# Nanobody mutations against an *Oceanidesulfovibrio marinus* monooxygenase

Target, antibiotic biosynthesis monooxygenase from *Oceanidesulfovibrio marinus*: MIVWHSLWQRRLVRAAHSHAKEHATRRPLMSNEPVIVLAMLKFKGPIPQSVLDYLPEVVAKTRAEEGCNSYVPHVPMDGEANQIYLHESWRSKEDLDIHLKTPHLQKLVEVAGPHLAADLDVTLWKSAL

Starting nanobody (VHH), numbered sequentially along the chain: QVQLQESGGGLVQAGGSLRLSCAASGGTFSSYAIGWFRQAPGKEREFVAASGSSDGSTYYADSVRGRFTISRDNAKNTVYLEMNSLKPEDTAVYYCAAGVYAPRRDGVRILVMFWGQGTQVTVSS

In silico complex, binder last:
Amino acid sequence: MIVWHSLWQRRLVRAAHSHAKEHATRRPLMSNEPVIVLAMLKFKGPIPQSVLDYLPEVVAKTRAEEGCNSYVPHVPMDGEANQIYLHESWRSKEDLDIHLKTPHLQKLVEVAGPHLAADLDVTLWKSAL
Amino acid sequence: QVQLQESGGGLVQAGGSLRLSCAASGGTFSSYAIGWFRQAPGKEREFVAASGSSDGSTYYADSVRGRFTISRDNAKNTVYLEMNSLKPEDTAVYYCAAGVYAPRRDGVRILVMFWGQGTQVTVSS
């Protein structure tokens, strides 16, 4: 079992800031419930300029996909940025699978790949509420 | 763009060995997590083995650990699956897959971007 991402999963999934449940609200389980993707790109050094130069294009093309609810790259707030954290929402798992076959994702993987310190850390989540 | 072509499948007696190869073209093979999946008739496609892109880490399904070995040659854009001590339960179509690493509770998985066409492995008793 690969464990190094589980602490981030707990912190990122902990959306239970405050709520007092005075009634039972049952959320239907549906095949088209959004799929959340949390992806970490860790680079050997500072984020390569080639990656930074490509980000606007891959973000724009990804957001134009019908099944993309959101696609947001993040960098750390402090110091030297050696990581990009992608927070994504997809209409369905099938729409994520379509995204996986796109040329713009292929290019992101190939531009970033040689500079990564570790394999991409990608996890899939569903809403807890 | 990336195309994956498997070879090396065939018929083998139980206890025997086979080596599968997967050649990639149309991209930078070293940027991808590469793996093998298999699908027996009437069953879902299942993970077999993976090689990570960055540090050469390898991962195996429990059912093949100790019997199968994955390796990759980035200079040749090729990944190999050495299959030893084959059992009739290993009979399946074996697919090469390339994509991004997506760790799961029950082992390493790949979010697959590209599939190969598959190669048949048949293990007779």

All structures, and all gains or losses in binding, are computed rather than measured.

## 1. Candidate with mutations at 104 and 108

Mutating Arg104 to Phe and Val108 to Pro in CDR3 is predicted to weaken binding greatly. Neither original residue holds a steady contact with the target, and the candidate has no reliable pose. The contacts do not explain the loss, though altered loop shape is possible.

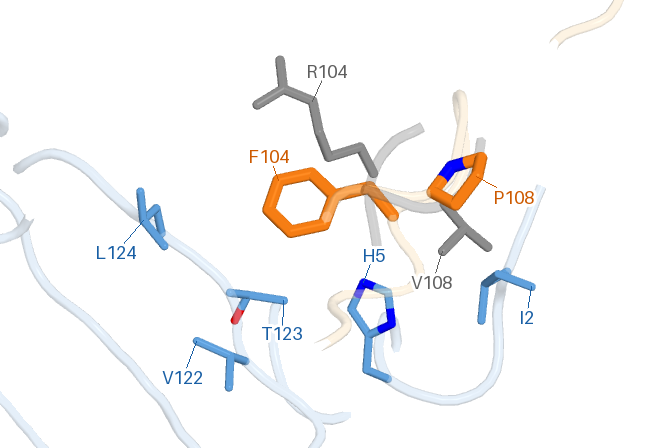
Arg104 to Phe and Val108 to Pro overlaid near target Val122, Thr123 and Leu124, with old side chains gray, new ones orange and target residues blue. Here and below, any dashes link polar atoms that lie close in one sampled model; the discussion ignores those that don't recur across predictions.

## 2. Candidate with mutations at 27 and 111

Gly27 to Leu in CDR1, with Leu111 to Phe in CDR3, is computed to be unfavorable. Gly27 only grazes target Glu110, whereas Leu111 rests on a hydrophobic patch of target Leu100, Val122 and Leu124. A rigid aromatic ring may fit there poorly, but the candidate's placement is uncertain and either mutation could be responsible.

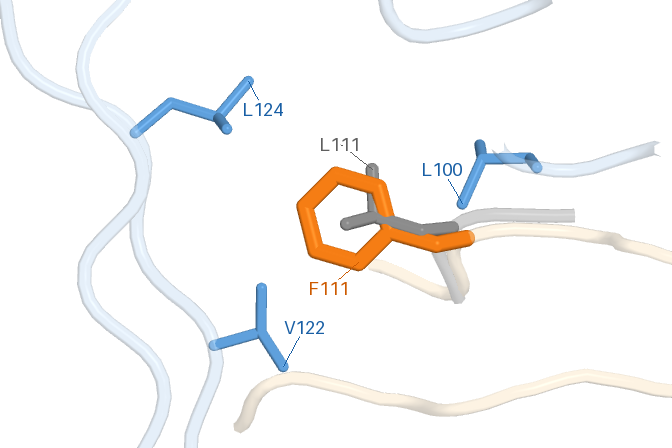
Leu111 to Phe beside target Leu100, Val122 and Leu124.

## 3. Candidate with mutations at 111 and 114

A large loss of binding is predicted for Leu111 to Phe with Phe114 to Tyr, both in CDR3. In the parent sequence, Phe114 lies against target Gln106, on a helix. No dependable pose shows how its added hydroxyl fares. Phe111 is common to this candidate and the previous one, which casts suspicion on it without isolating it.

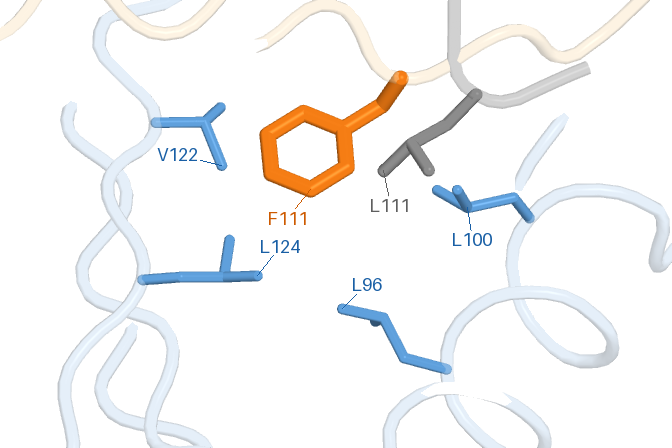
Leu111 to Phe among target Leu96, Leu100, Val122 and Leu124.

## 4. Candidate with mutations at 26, 28, 32 and 105

Gly26 to Asn, Thr28 to Asn and Tyr32 to Arg in CDR1, with Arg105 to His in CDR3, are computed to be strongly unfavorable. Binder Thr28 and Tyr32 both pack against and hydrogen-bond to target Glu110, and Tyr32 also covers target Val109. Arginine could pair with the glutamate but may replace the ring's packing poorly. The candidate cannot be placed with confidence.

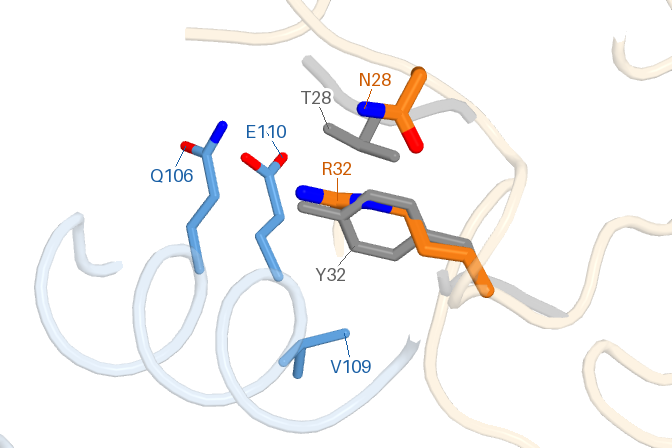
Tyr32 to Arg and Thr28 to Asn overlaid near target Gln106, Val109 and Glu110.

## 5. Candidate with mutations at 32, 53, 100 and 101

Together, Tyr32 to Asp, Ser53 to Glu, Val100 to Ile and Tyr101 to Ile are predicted to weaken binding sharply. In the parent sequence, Ser53 of CDR2 hydrogen-bonds to target Asp119, while Val100 and Tyr101 of CDR3 touch target Val122 and Asp119, respectively. No reliable pose emerges, but the new acids would face target Glu110 and Asp119, making repulsion a plausible cause.

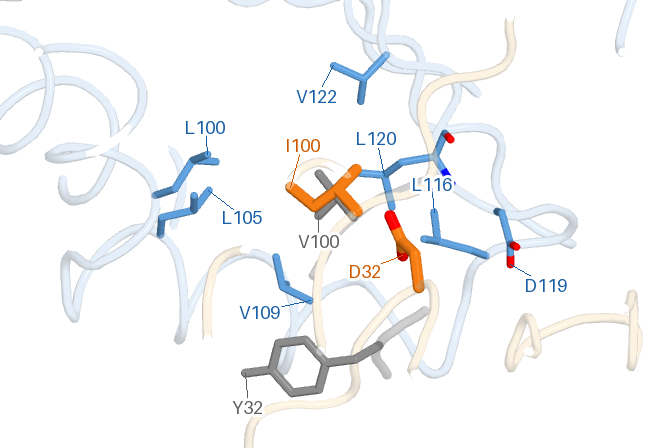
Tyr32 to Asp and Val100 to Ile overlaid near target Val109, Leu120 and Val122.

## 6. Candidate with mutations at 54 and 113

Ser54 to Ile in CDR2, with Met113 to Ala in CDR3, is computed to be highly unfavorable. Ser54 hydrogen-bonds to target Asp119, and Met113 lies across target Leu100, Leu105, Gln106 and Val109. The pair removes both a hydroxyl and a long hydrophobic side chain, and without a trustworthy pose their effects are hard to separate.

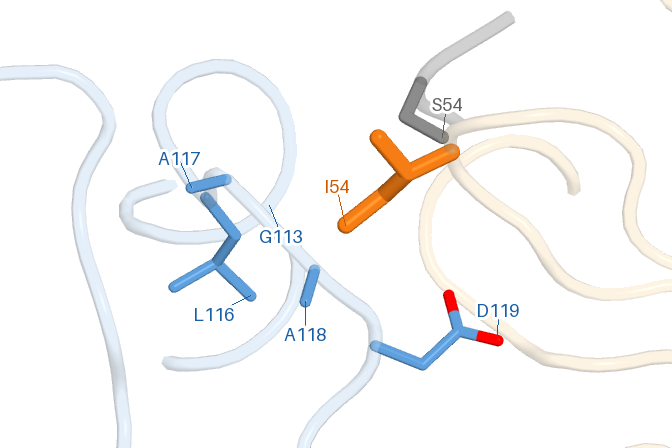
Ser54 to Ile beside target Leu116, Ala118 and Asp119.

## 7. Candidate with mutations at 104 and 110

Arg104 to Phe with Ile110 to Gly, both in CDR3, is predicted to strengthen binding. Position 104 has no steady target contact before or after. Ile110 has none either, but Gly110 forms a backbone-to-backbone hydrogen bond with target Val122, on a strand. Glycine's flexibility may let the loop settle along that strand, although the mutation is not tested alone.

The pose shifts: binder Gly26 gains a backbone hydrogen bond to target Gln106, Thr28 gains a further bond to target Glu110, and Tyr101 stops packing on target Asp119. This candidate becomes the parent sequence.

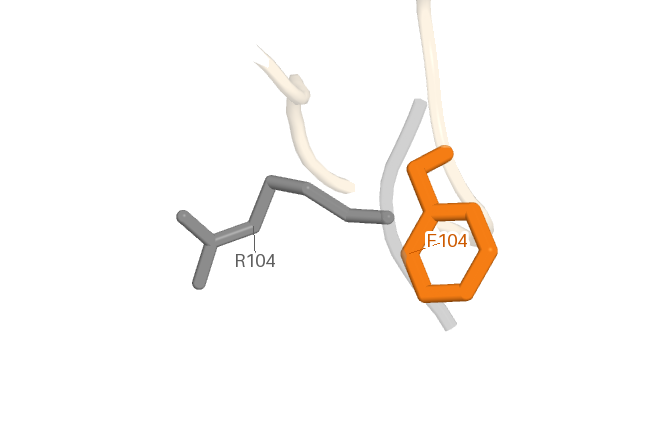
Arg104 to Phe, with the old binder overlaid on the new pose and no target residue near enough to draw.

## 8. Candidate with mutations at 26, 27, 32 and 59

Binding is predicted to weaken greatly with Gly26 to Asp, Gly27 to Asn, Tyr32 to Phe and Tyr59 to Ile. Gly27 and Tyr59 hardly reach the target. However, Phe32 lacks the hydroxyl that can bond to target Glu110, and replacing Gly26 may disturb its backbone bond to target Gln106. Both explanations are tentative, since the pose is unresolved.

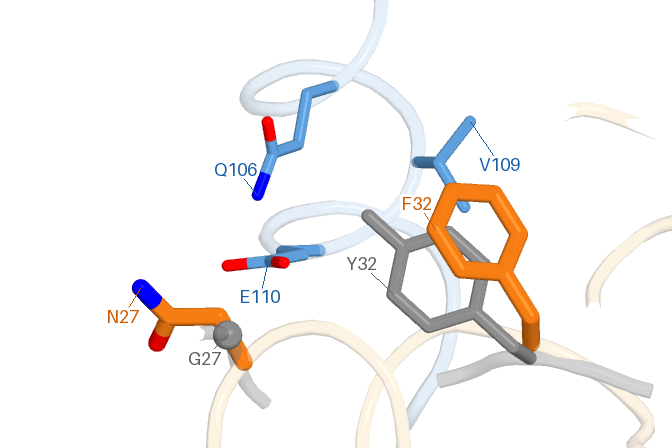
Tyr32 to Phe and Gly27 to Asn overlaid near target Gln106, Val109 and Glu110.

## 9. Candidate with mutations at 28, 31, 102 and 111

The combination of Thr28 to Ile, Ser31 to Asp, Ala102 to Phe and Leu111 to Arg is computed to be very unfavorable. Binder Thr28 and Ser31 both hydrogen-bond to target Glu110; the mutations remove their hydroxyls and add a like charge nearby. Arg111 would also bring charge into the hydrophobic patch. Any of these could account for the lack of a credible pose.

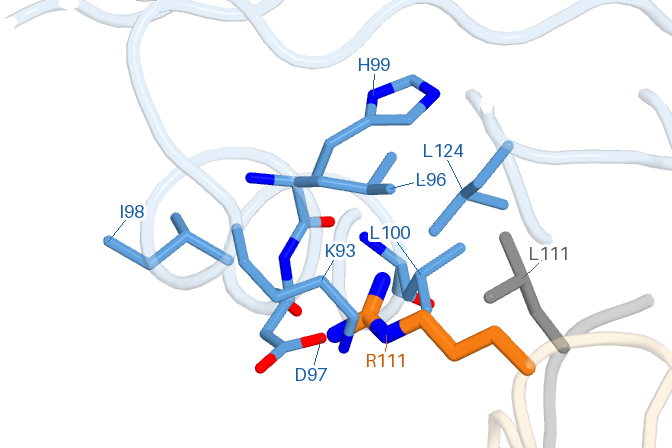
Leu111 to Arg overlaid near target Leu96, Asp97, Leu100 and Leu124.

## 10. Candidate with mutations at 27, 52, 54 and 111

Gly27 to Asn, Gly52 to Tyr, Ser54 to Arg and Leu111 to Met are predicted to weaken binding. CDR2 does gain contacts: Tyr52 packs against target Asp119, and Arg54 forms a salt bridge to it and a hydrogen bond to the backbone of target Gly113. Met111 exchanges target Val122 for Leu96.

As the pose shifts, however, binder Gly26 and Thr28 lose their hydrogen bonds to target Gln106 and Glu110. These losses may outweigh the new salt bridge.

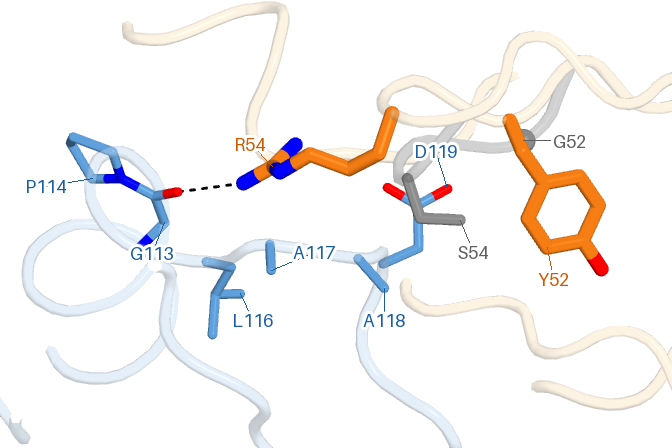
Ser54 to Arg and Gly52 to Tyr near target Gly113, Ala118 and Asp119, with the old binder overlaid on the new pose.

## 11. Candidate with mutations at 31, 53, 111 and 113

A steep drop in binding is predicted for Ser31 to Asn, Ser53 to Trp, Leu111 to Phe and Met113 to Leu. Tryptophan may crowd target Asp119, where the small Ser53 makes hydrogen bonds. Branched Leu113 may follow target Leu105 and Val109 less well than flexible methionine. As with earlier Phe111 candidates, no convincing pose is found.

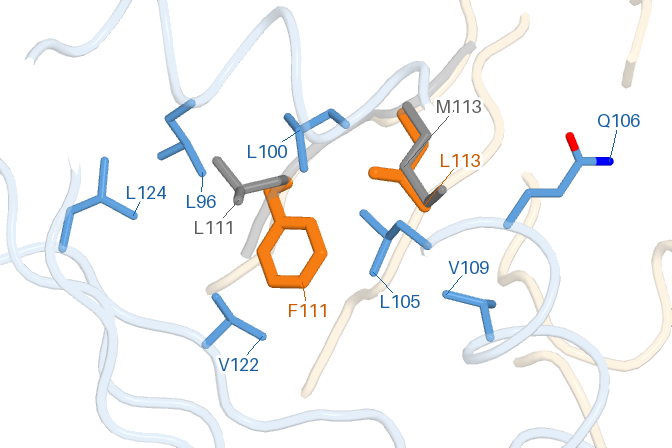
Leu111 to Phe and Met113 to Leu overlaid near target Leu100, Leu105, Val109 and Val122.

## 12. Candidate with mutations at 110 and 111

Gly110 to Ile with Leu111 to His is computed to be strongly unfavorable. The first mutation restores a residue that made no backbone bond to target Val122, and the second would set a polar ring against target Leu100, Val122 and Leu124. The pose is undetermined. Because the starting design binds in the model with Ile110, histidine is the likelier reason.

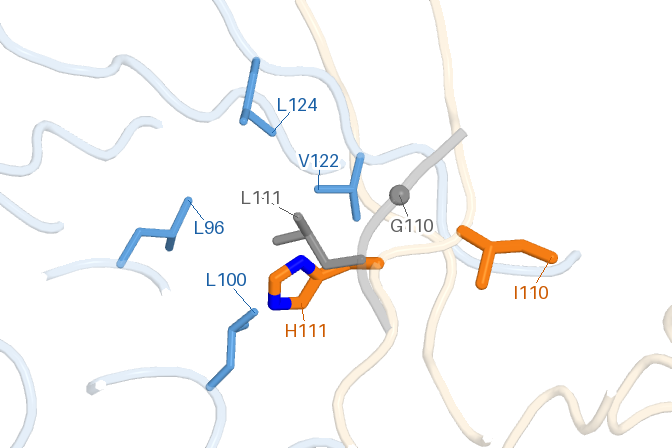
Leu111 to His and Gly110 to Ile overlaid near target Leu100, Val122 and Leu124.

## 13. Candidate with mutations at 32 and 54

Tyr32 to Lys with Ser54 to Ile is predicted to weaken binding severely, leaving no reliable pose. Lysine complements the charge of target Glu110 but offers no ring to cover target Val109. Isoleucine gives up the serine's side-chain hydrogen bonding at target Asp119. Either change could matter.

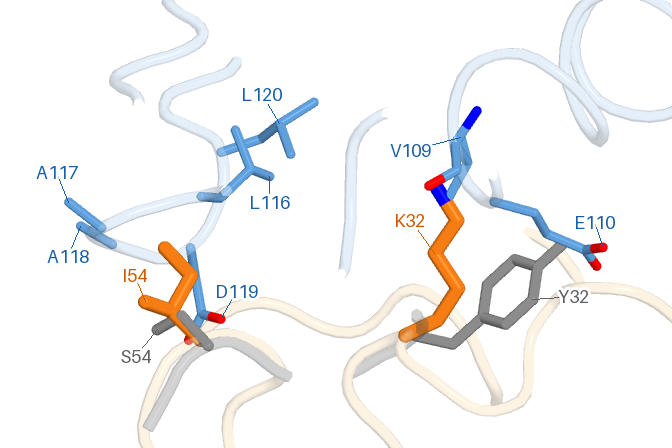
Ser54 to Ile and Tyr32 to Lys overlaid near target Val109, Glu110, Ala118 and Asp119.

## 14. Candidate with mutations at 54, 55, 101 and 108

Ser54 to Ile, Asp55 to Gly, Tyr101 to Gly and Val108 to Pro are computed to be favorable. Ile54 keeps the backbone hydrogen bond to target Asp119 and trades the serine's other hydrogen bonds for wider packing across target Leu116, Ala118 and Asp119. Pro108 gains a backbone-to-backbone bond with target Leu124, extending the pairing along the strand. Gly55 and Gly101 make little or no contact, though losing Asp55 may ease repulsion from target Asp119.

No single mutation can be credited. Ile54 and Pro108 both appeared in unfavorable candidates, so their effects probably depend on the accompanying changes. This candidate becomes the parent sequence.

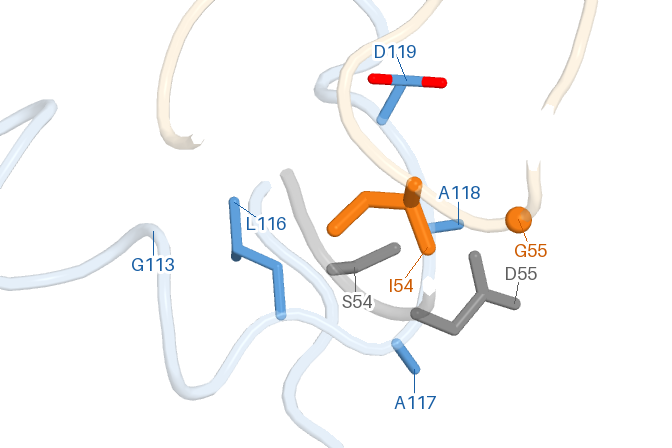
Ser54 to Ile and Asp55 to Gly beside target Leu116, Ala118 and Asp119.

## 15. Candidate with mutations at 110 and 113

Gly110 to Asp with Met113 to Leu is predicted to weaken binding greatly. Asp110 forms a salt bridge with target Lys93 but lacks the backbone bond to target Val122. Leu113 retains target Leu100 while losing Leu105, Gln106 and Val109. The pose moves, breaking hydrogen bonds from binder Pro108, Thr28 and Gln1 to target Leu124, Glu110 and Lys101, respectively. The salt bridge appears to be poor compensation.

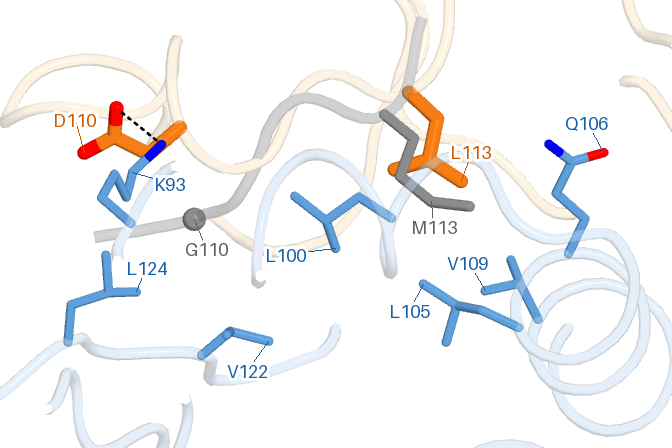
Met113 to Leu and Gly110 to Asp near target Lys93, Leu100, Val109 and Val122.

## Best design and what the predictions favor

Candidate 14 is the best design, with a confidently modelled interface and much stronger predicted binding than the start. It carries Ser54 to Ile, Asp55 to Gly, Tyr101 to Gly, Arg104 to Phe, Val108 to Pro and Ile110 to Gly.

Final sequence: QVQLQESGGGLVQAGGSLRLSCAASGGTFSSYAIGWFRQAPGKEREFVAASGSIGGSTYYADSVRGRFTISRDNAKNTVYLEMNSLKPEDTAVYYCAAGVGAPFRDGPRGLVMFWGQGTQVTVSS

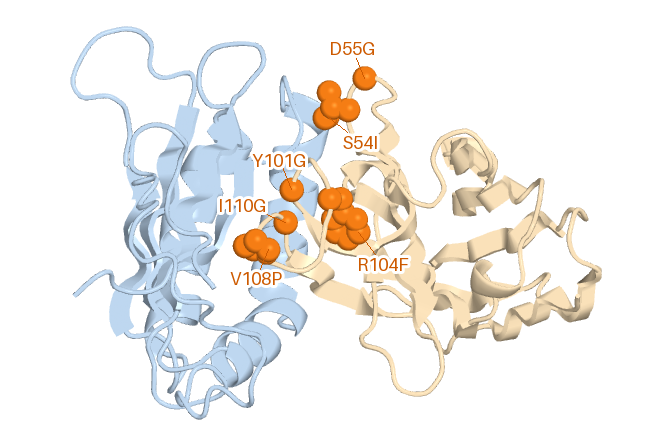
The final complex, with the target pale blue, the binder pale orange and side chains that differ from the start as orange spheres.

The predictions favor a CDR3 whose backbone pairs with the target: binder Ala102, Gly110 and Pro108 bond to target Leu120, Val122 and Leu124, respectively, while binder Arg109 forms a salt bridge with target Asp121. Beside this pairing, aliphatic Leu111 and long, flexible Met113 cover the hydrophobic surface between the target's strand and helices, and binder Phe114 rests on target Gln106.

At target Glu110, the favored partners are the hydroxyl-bearing Thr28 and Tyr32, with Ser31 packed alongside. At target Asp119, they are a small hydrogen-bonding Ser53 and, in this background, a hydrophobic Ile54.

Although mutations were only tested in groups, the predictions argue against acids facing target Glu110 or Asp119, rings or charges at binder position 111, replacing Tyr32 or Met113, and salt bridges gained at the cost of existing hydrogen bonds and packing.